Q: How does a binder grip a surface where greasy side chains lie among acidic ones? That is the problem posed by this site on a cytoplasmic protein from Gammaproteobacteria, and the starting design is a 69-residue helical minibinder.

Target: MLVATGVNEKLGVNMSWEIKTLAVLLDKDENLAVSQEGDCLFLTSEHGIDAYVSLGGEQIIVESLLFAMSQVSNTAALNEAVLRSHKLFPLTTVGIVSVDGTEYYAAFGALSVNSSEDDIRLEIDFLFQNIEDMLDTYEEFIN

Starting binder: MKKSKIEKLRDVQREANEKLRALPDEISDLAEEFRELTGNDDRDDVAEYVMENLPEENREFIRSFFGVR

Structure prediction before any mutation:
């Protein structure tokens, strides 16, 4: 019998999440497709939106690309809009990431590796909802 | 009401994340290679090996992936 996730809260032990235990947790959600690839997870929502999960030391990062910087008509204007408005999207923010020399705007959230199961599920639910809302909100900046 | 542009942006977003997927896979493969060759699982040392074996343009992504400076 596998001891399930959530032991961190039940026993009061400082057990940190690992990719394997996150995969078990998230695979319980019938509305997510979860695939583990070594040190990370790939998630797909029921609406076909992709995200990935990684563990960088003390934090869990859940991140998804929004669009390429080259698709933005005025990056200075969008950057200011993001900086002024990202708090309108609960538990998600926007950054710029470089992947193989191409720059993208990305939505992401960060959690402690000691977060509760409920906090992790909530973050992921908000991430996928916020991606849709961000695409809609920032659409005017995209060619 | 006007959903066609949003649907187009979702397709672009999906394509971007398909390209993103290849990089974490390569990072994970190299990390496992280093650990198998050396028996060393130190995050800084793993990240350095990965950065030495991928194009320099990915160094910020790799540092973020492993949570190293």
């Amino acid at each position: 019998m596998l001891v399930a996730t959530g032991v961190n809260e039940k026993l009061g032990v400082n057990m940190s999440w690992e990719i394997k235990t996150l995969a078990v947790l998230l695979d319980k959600d019938e509305n997510l497709a979860v695939s583990q690839e070594g040190d990370c997870l790939f998630l797909t929502s029921e609406h076909g939106i992709d995200a990935y999960v990684s563990l960088g030391g003390e934090q869990i990062i859940v991140e998804s690309l929004l669009f390429a910087m080259s698709q933005v008509s005025n990056t200075a204007a969008l950057n200011e809009a993001v900086l002024r408005s990202h708090k309108l999207f609960p538990l998600t923010t926007v950054g710029i990431v470089s992947v193989d020399g191409t720059e993208y705007y990305a939505a992401f959230g960060a959690l402690s590796v000691n977060s509760s199961e409920d906090d992790i599920r909530l973050e992921i639910d908000f991430l996928f909802q916020n991606i849709e809302d961000m695409l809609d909100t920032y659409e005017e900046f995209i060619n | 009401m006007k959903k066609s542009k949003i649907e187009k942006l979702r397709d672009v977003q999906r394509e971007a994340n398909e390209k993103l997927r290849a990089l974490p896979d390569e990072i994970s493969d190299l990390a496992e290679e280093f650990r198998e060759l050396t028996g060393n699982d130190d995050r800084d040392d793993v990240a350095e090996y990965v950065m030495e074996n991928l194009p320099e343009e990915n160094r910020e992504f790799i540092r973020s992936f492993f949570g190293v400076r």

A: It has to cover the nonpolar patches while satisfying the polar groups around them. Every structure and outcome here is a computed prediction, with no laboratory measurement behind it.

Q: In the binder's third helix, Glu57 lies against the target's Asp100 and Gly101, hydrogen bonding to the latter's backbone. Does E57F strengthen predicted binding?

A: No, it weakens it. Phe57 touches Val99 and Asp100, the hydrogen bond disappears and the binder shifts. Removing a repulsion between acids apparently cannot make up for fitting a ring against this loop.

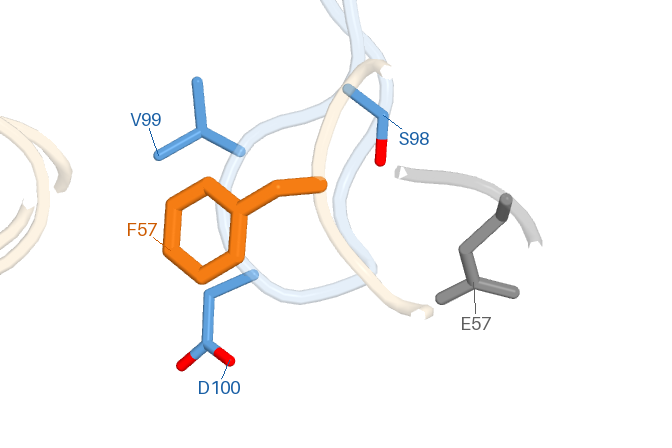
E57F near the target's Ser98, Val99 and Asp100, with the old binder laid onto the new pose, the old side chain gray, the new one orange and target residues blue. These views use one predicted model apiece and draw its polar contacts as dashes; the description keeps to bonds found in a majority of the models.

Q: Leu23, in the binder's first helix, rests on the target's Val99. What verdict would you give L23Y?

A: Strongly unfavourable; predicted binding falls sharply. The variant has no reliable placement on the target, so crowding by the larger tyrosine is only a guess.

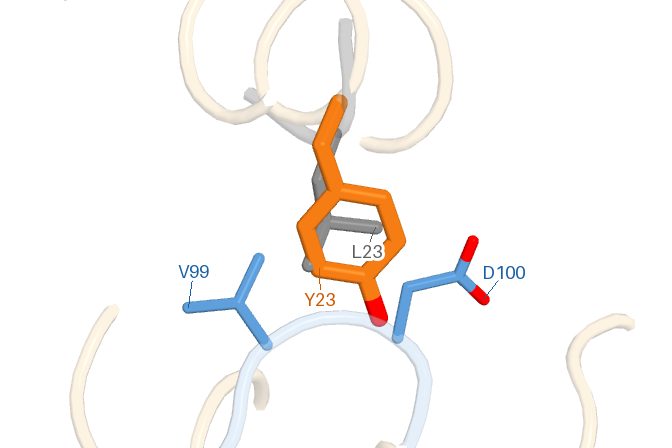
L23Y with the target's Val99 and Asp100.

Q: The binder's Asn17 touches Asp50 and Leu65 and hydrogen bonds to Ser64 and the Leu65 backbone. Would N17F be worth keeping?

A: No, modelled binding declines. The ring reaches the target's Phe42 while still touching Asp50 and Leu65, but it cannot make the amide's hydrogen bonds, which probably matter more.

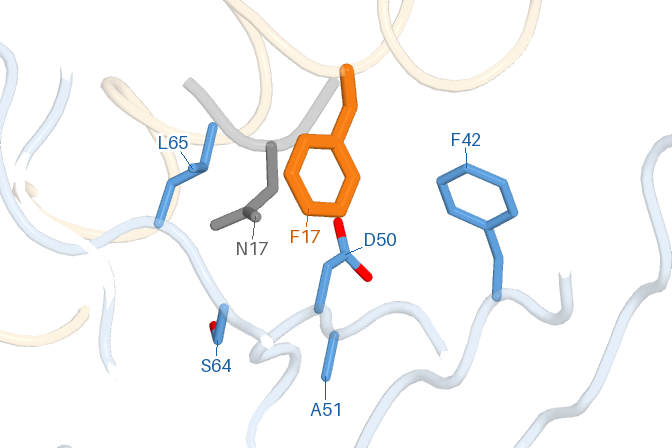
N17F with the target's Phe42, Asp50, Ser64 and Leu65.

Q: The binder's Leu9 sits against the target's Glu139 and Ile142. Does L9F strengthen binding?

A: No, binding is predicted to weaken. Phe9 settles among Ile49, Leu66, Ile131 and Leu135, seemingly good company, but the binder's Gln13 loses Leu66 and its Asn17 trades a hydrogen bond with Ser64 for one with Asp50. The bulk may disturb the helix's fit.

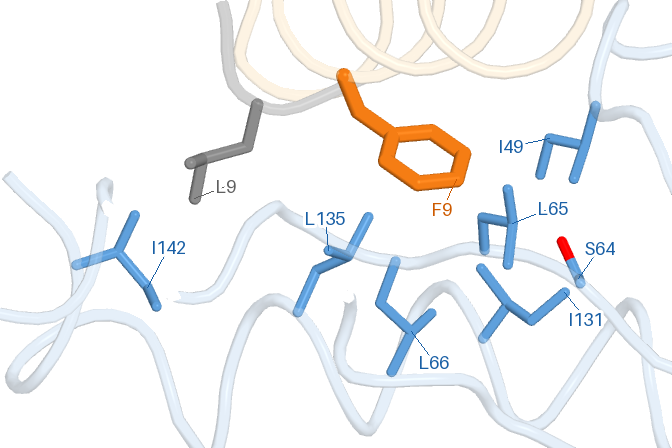
L9F with the target's Ile49, Leu66, Ile131, Leu135 and Ile142.

Q: Back to the binder's Glu57, beside the target's Asp100 and Gly101. What is your verdict on E57S?

A: Favourable; predicted binding goes up, and this variant becomes the running best. Ser57 keeps the hydrogen bond to the Gly101 backbone and adds one from its own backbone to Ser98. Phenylalanine also removed the charge, so serine's small size and hydrogen bonding probably make the difference.

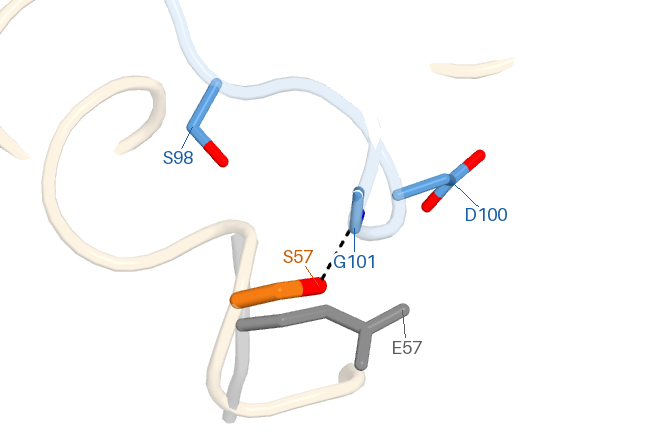
E57S with the target's Ser98, Asp100 and Gly101.

Q: With Ser57 in place, the binder's Leu9 still touches Glu139 and Ile142. Would L9F be worth adopting here?

A: No, computed binding declines steeply. The ring finds the same nonpolar partners as before, while the binder's Lys5, Ile6 and Val12 lose their packing against Glu139, Asp136 and Phe67, respectively. Again it seems to unsettle its neighbours, though the contacts do not explain the larger drop.

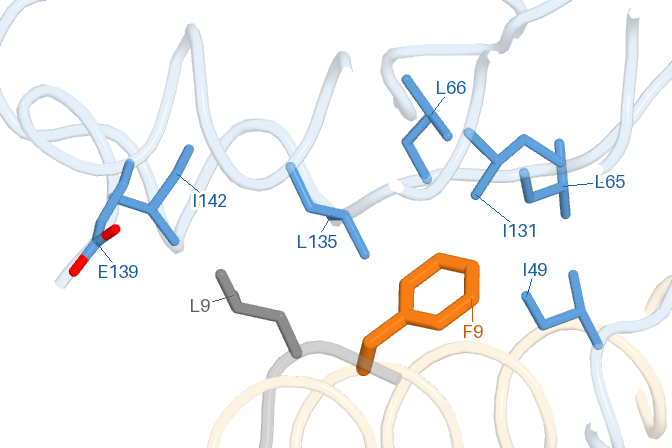
L9F in the Ser57 binder, with the target's Ile49, Leu66, Ile131, Leu135 and Glu139.

Q: The binder's Asn17 still hydrogen bonds to Ser64 and the Leu65 backbone. Does N17Y strengthen binding?

A: No, predicted binding is far weaker, and no dependable pose emerges. Taken with phenylalanine, this suggests that an aromatic ring, even with a hydroxyl, is a poor substitute for the compact amide.

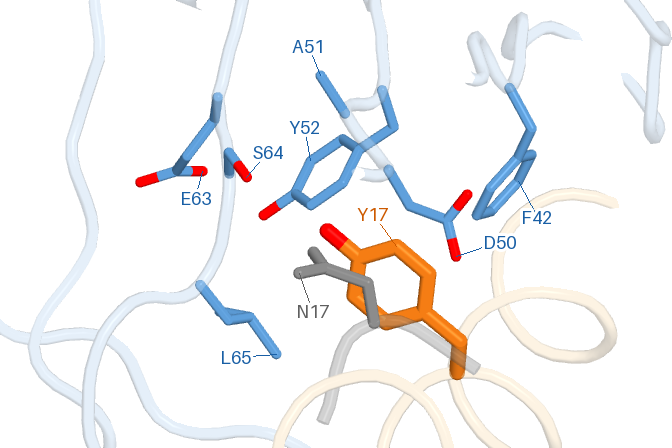
N17Y with the target's Phe42, Asp50, Ser64 and Leu65.

Q: Leu20, in the binder's first helix, contacts the target's Tyr52, Leu65 and Val99. How would you judge L20A?

A: Favourable; modelled binding rises, and the replacement joins Ser57 in the running best. Ala20 touches only Val99, and the binder's Arg21 loses a hydrogen bond to Ser35, so the contacts do not explain the gain. Perhaps leucine is a tight fit.

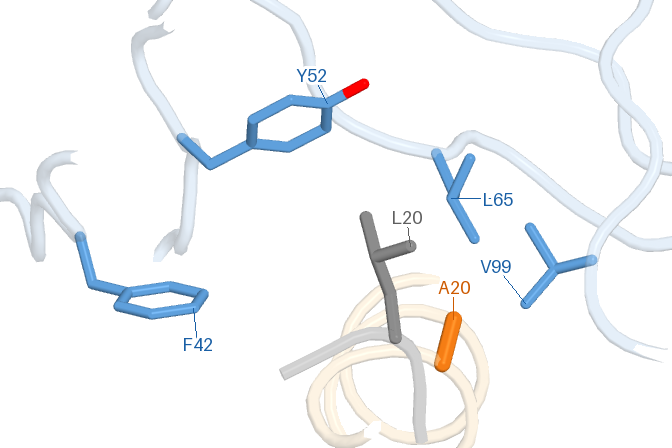
L20A with the target's Phe42, Tyr52, Leu65 and Val99.

Q: A turn along that helix, Pro24 touches the target's Phe42. Would P24I be worth keeping?

A: Yes, predicted binding improves, making this the running best. Ile24 spans Cys40, Phe42 and Tyr52, and the binder's Gln13 gains a hydrogen bond to the Asp50 backbone, although Ala20 leaves Val99. Fuller cover of this nonpolar patch is the likely reason, and losing proline may also steady the helix.

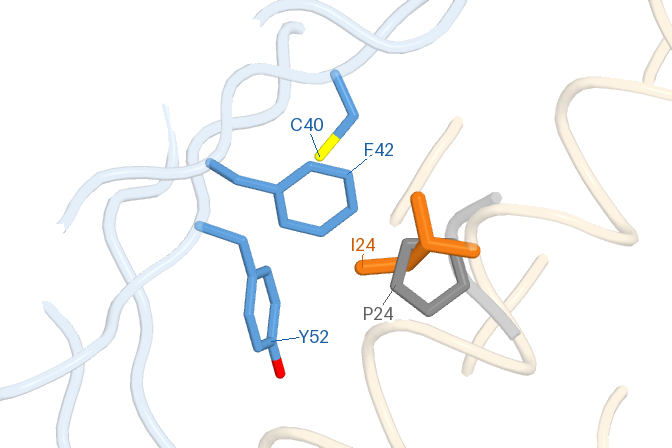
P24I with the target's Cys40, Phe42 and Tyr52.

Q: Phe65, in the binder's third helix, lies against the target's Asp39, Cys40 and Ser54. Does F65Q strengthen binding?

A: No, predicted binding stays about the same, so Phe65 remains. Glutamine only grazes Cys40, Ser54, Leu55 and Gly56, suggesting that the ring adds little on this partly polar patch.

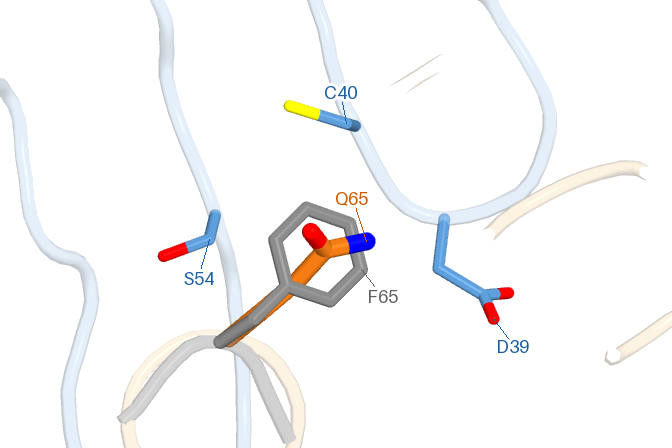
F65Q with the target's Asp39, Cys40 and Ser54.

Q: The binder's Ile24 covers Cys40, Phe42 and Tyr52. What verdict does I24L get?

A: Neutral; computed binding is flat, and isoleucine stays. Leucine reaches the same residues, so nonpolar bulk appears to count for more than where the side chain branches.

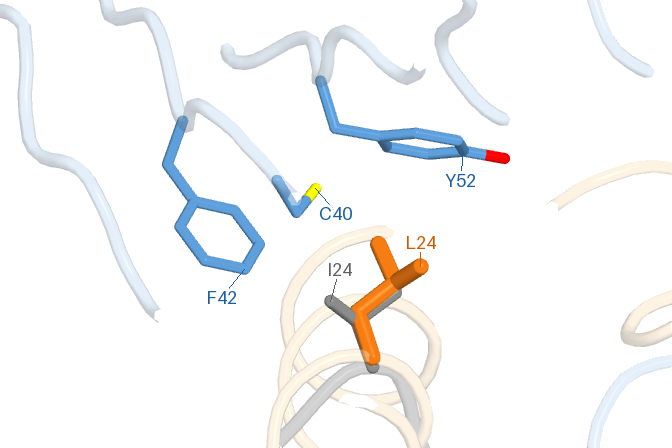
I24L with the target's Cys40, Phe42 and Tyr52.

Q: Near the start of the binder, Ile6 leans on the target's Asp136. Would I6R be worth keeping?

A: Not especially; predicted binding barely changes. Arg6 merely brushes Asp136 and forms no salt bridge. A nearby opposite charge seems to offer little without a settled pairing.

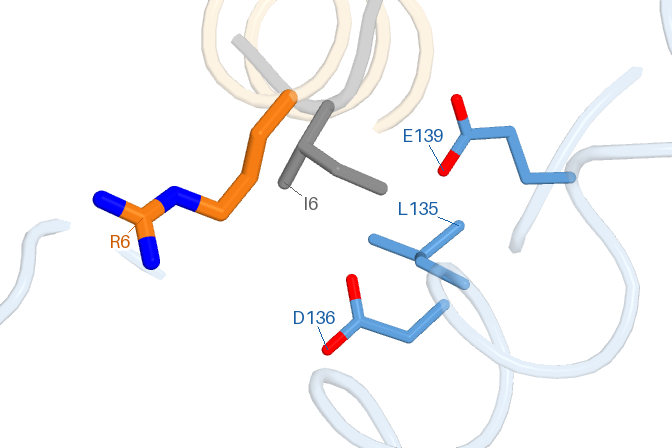
I6R with the target's Leu135, Asp136 and Glu139.

Q: The binder's Asp29 sits close to another acid, the target's Glu37. Does D29E strengthen binding?

A: No, modelled binding is about the same. The longer side chain keeps its charge and finds no lasting partner on the target, so this position is probably peripheral.

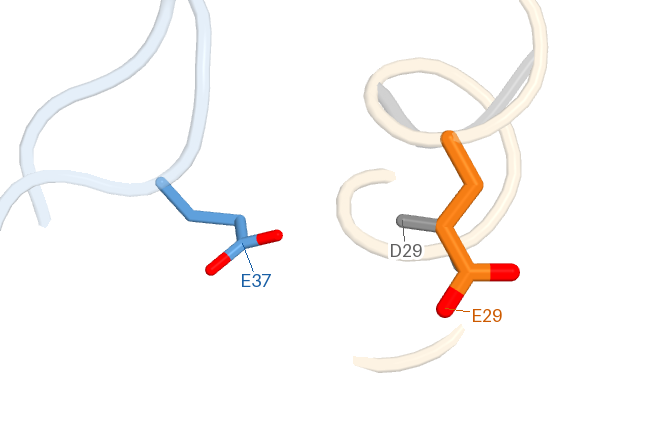
D29E with the target's Glu37.

Q: The binder's Asp25 touches that same Glu37, like charge against like. What is the verdict on D25Q?

A: Neutral; predicted binding holds level. Gln25 makes only faint contact with Glu37, which now forms a salt bridge with the binder's Arg21 and is no longer close to Asp29. The charges look better matched, but water may screen them enough to blunt any benefit.

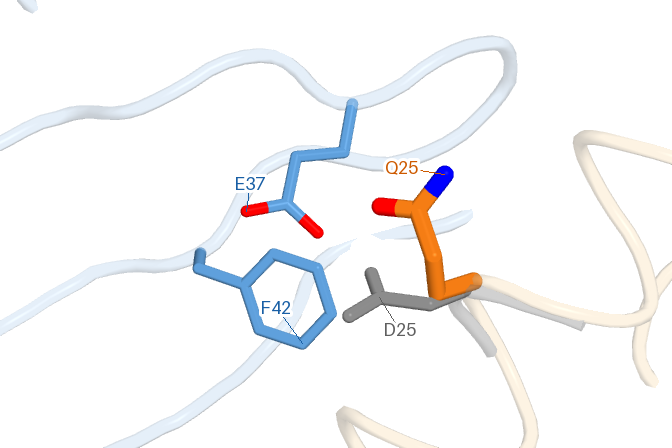
D25Q with the target's Glu37 and Phe42.

Q: The binder's Ser28 rests against Glu37 and hydrogen bonds to its backbone. Would S28Q be worth adopting?

A: Not especially; expected binding hardly moves. Gln28 hydrogen bonds to the backbones of Glu37 and Asp39 and touches Gly38, and the Arg21 salt bridge appears again. The binder's Gln13 loses Leu66 and its Phe65 loses Asp39, so gains and losses may cancel.

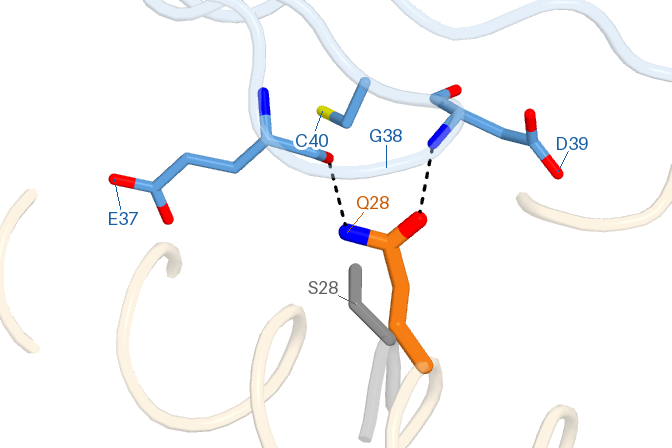
S28Q with the target's Glu37, Gly38, Asp39 and Cys40.

Q: Phe61, in the binder's third helix, lies on the target's Tyr52 and Val99. Does F61A strengthen binding?

A: No, predicted binding gets weaker, so Phe61 stays. Alanine scarcely reaches Ser98, and the binder's Gln13 loses its hydrogen bond to the Asp50 backbone. The ring probably supplies nonpolar cover that a methyl group cannot.

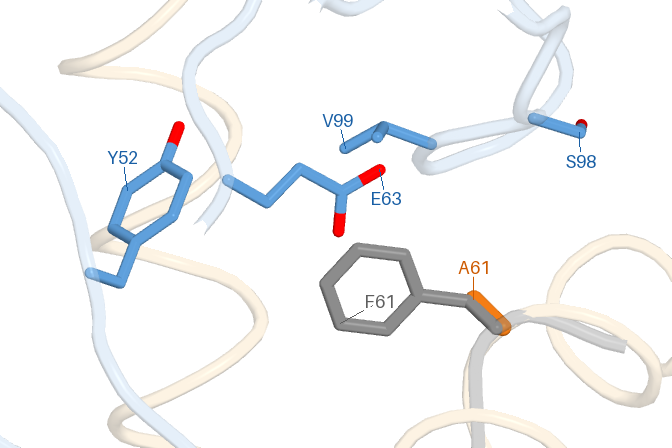
F61A with the target's Tyr52, Glu63, Ser98 and Val99.

Q: Which design comes out best overall?

A: The one carrying E57S, L20A and P24I. It is predicted to bind far better than the starting design, with a confidently modelled interface in which Ala20 lies against Tyr52 and Leu65.

Final binder: MKKSKIEKLRDVQREANEKARALIDEISDLAEEFRELTGNDDRDDVAEYVMENLPESNREFIRSFFGVR

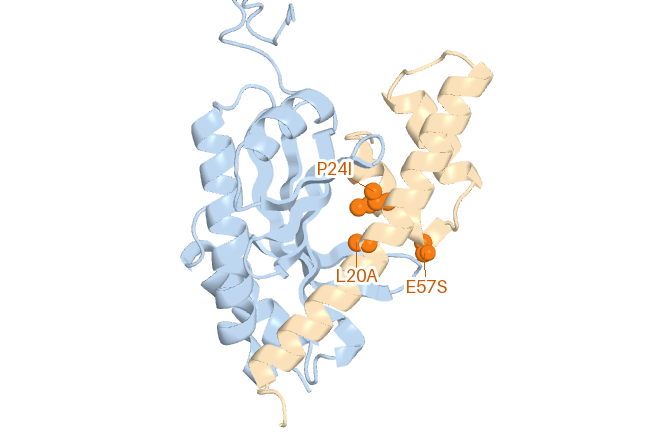
The whole final complex, with the target pale blue, the binder pale orange and the side chains that differ from the start as orange spheres.

Q: What does this target want from a binder?

A: The predictions favour nonpolar cover sized to each spot on its strands: isoleucine or leucine at binder position 24 over Cys40, Phe42 and Tyr52, phenylalanine at 61 over Tyr52 and Val99, and a small alanine at 20. They also favour compact hydrogen bonders, with Asn17 meeting the target's Ser64 and Leu65 backbone, and Ser57 meeting its Ser98 and Gly101. The binder's Gln13 adds hydrogen bonds along the strands, while its Lys5, Arg10 and Arg35 pair with the target's Glu139, Glu132 and Asp39.

The replacements tried at binder positions 6, 25, 28, 29 and 65 make little predicted difference. What the predictions disfavour is stripping away the Phe61 ring, or putting aromatic rings in place of Leu9, Asn17, Leu23 or the residue at 57.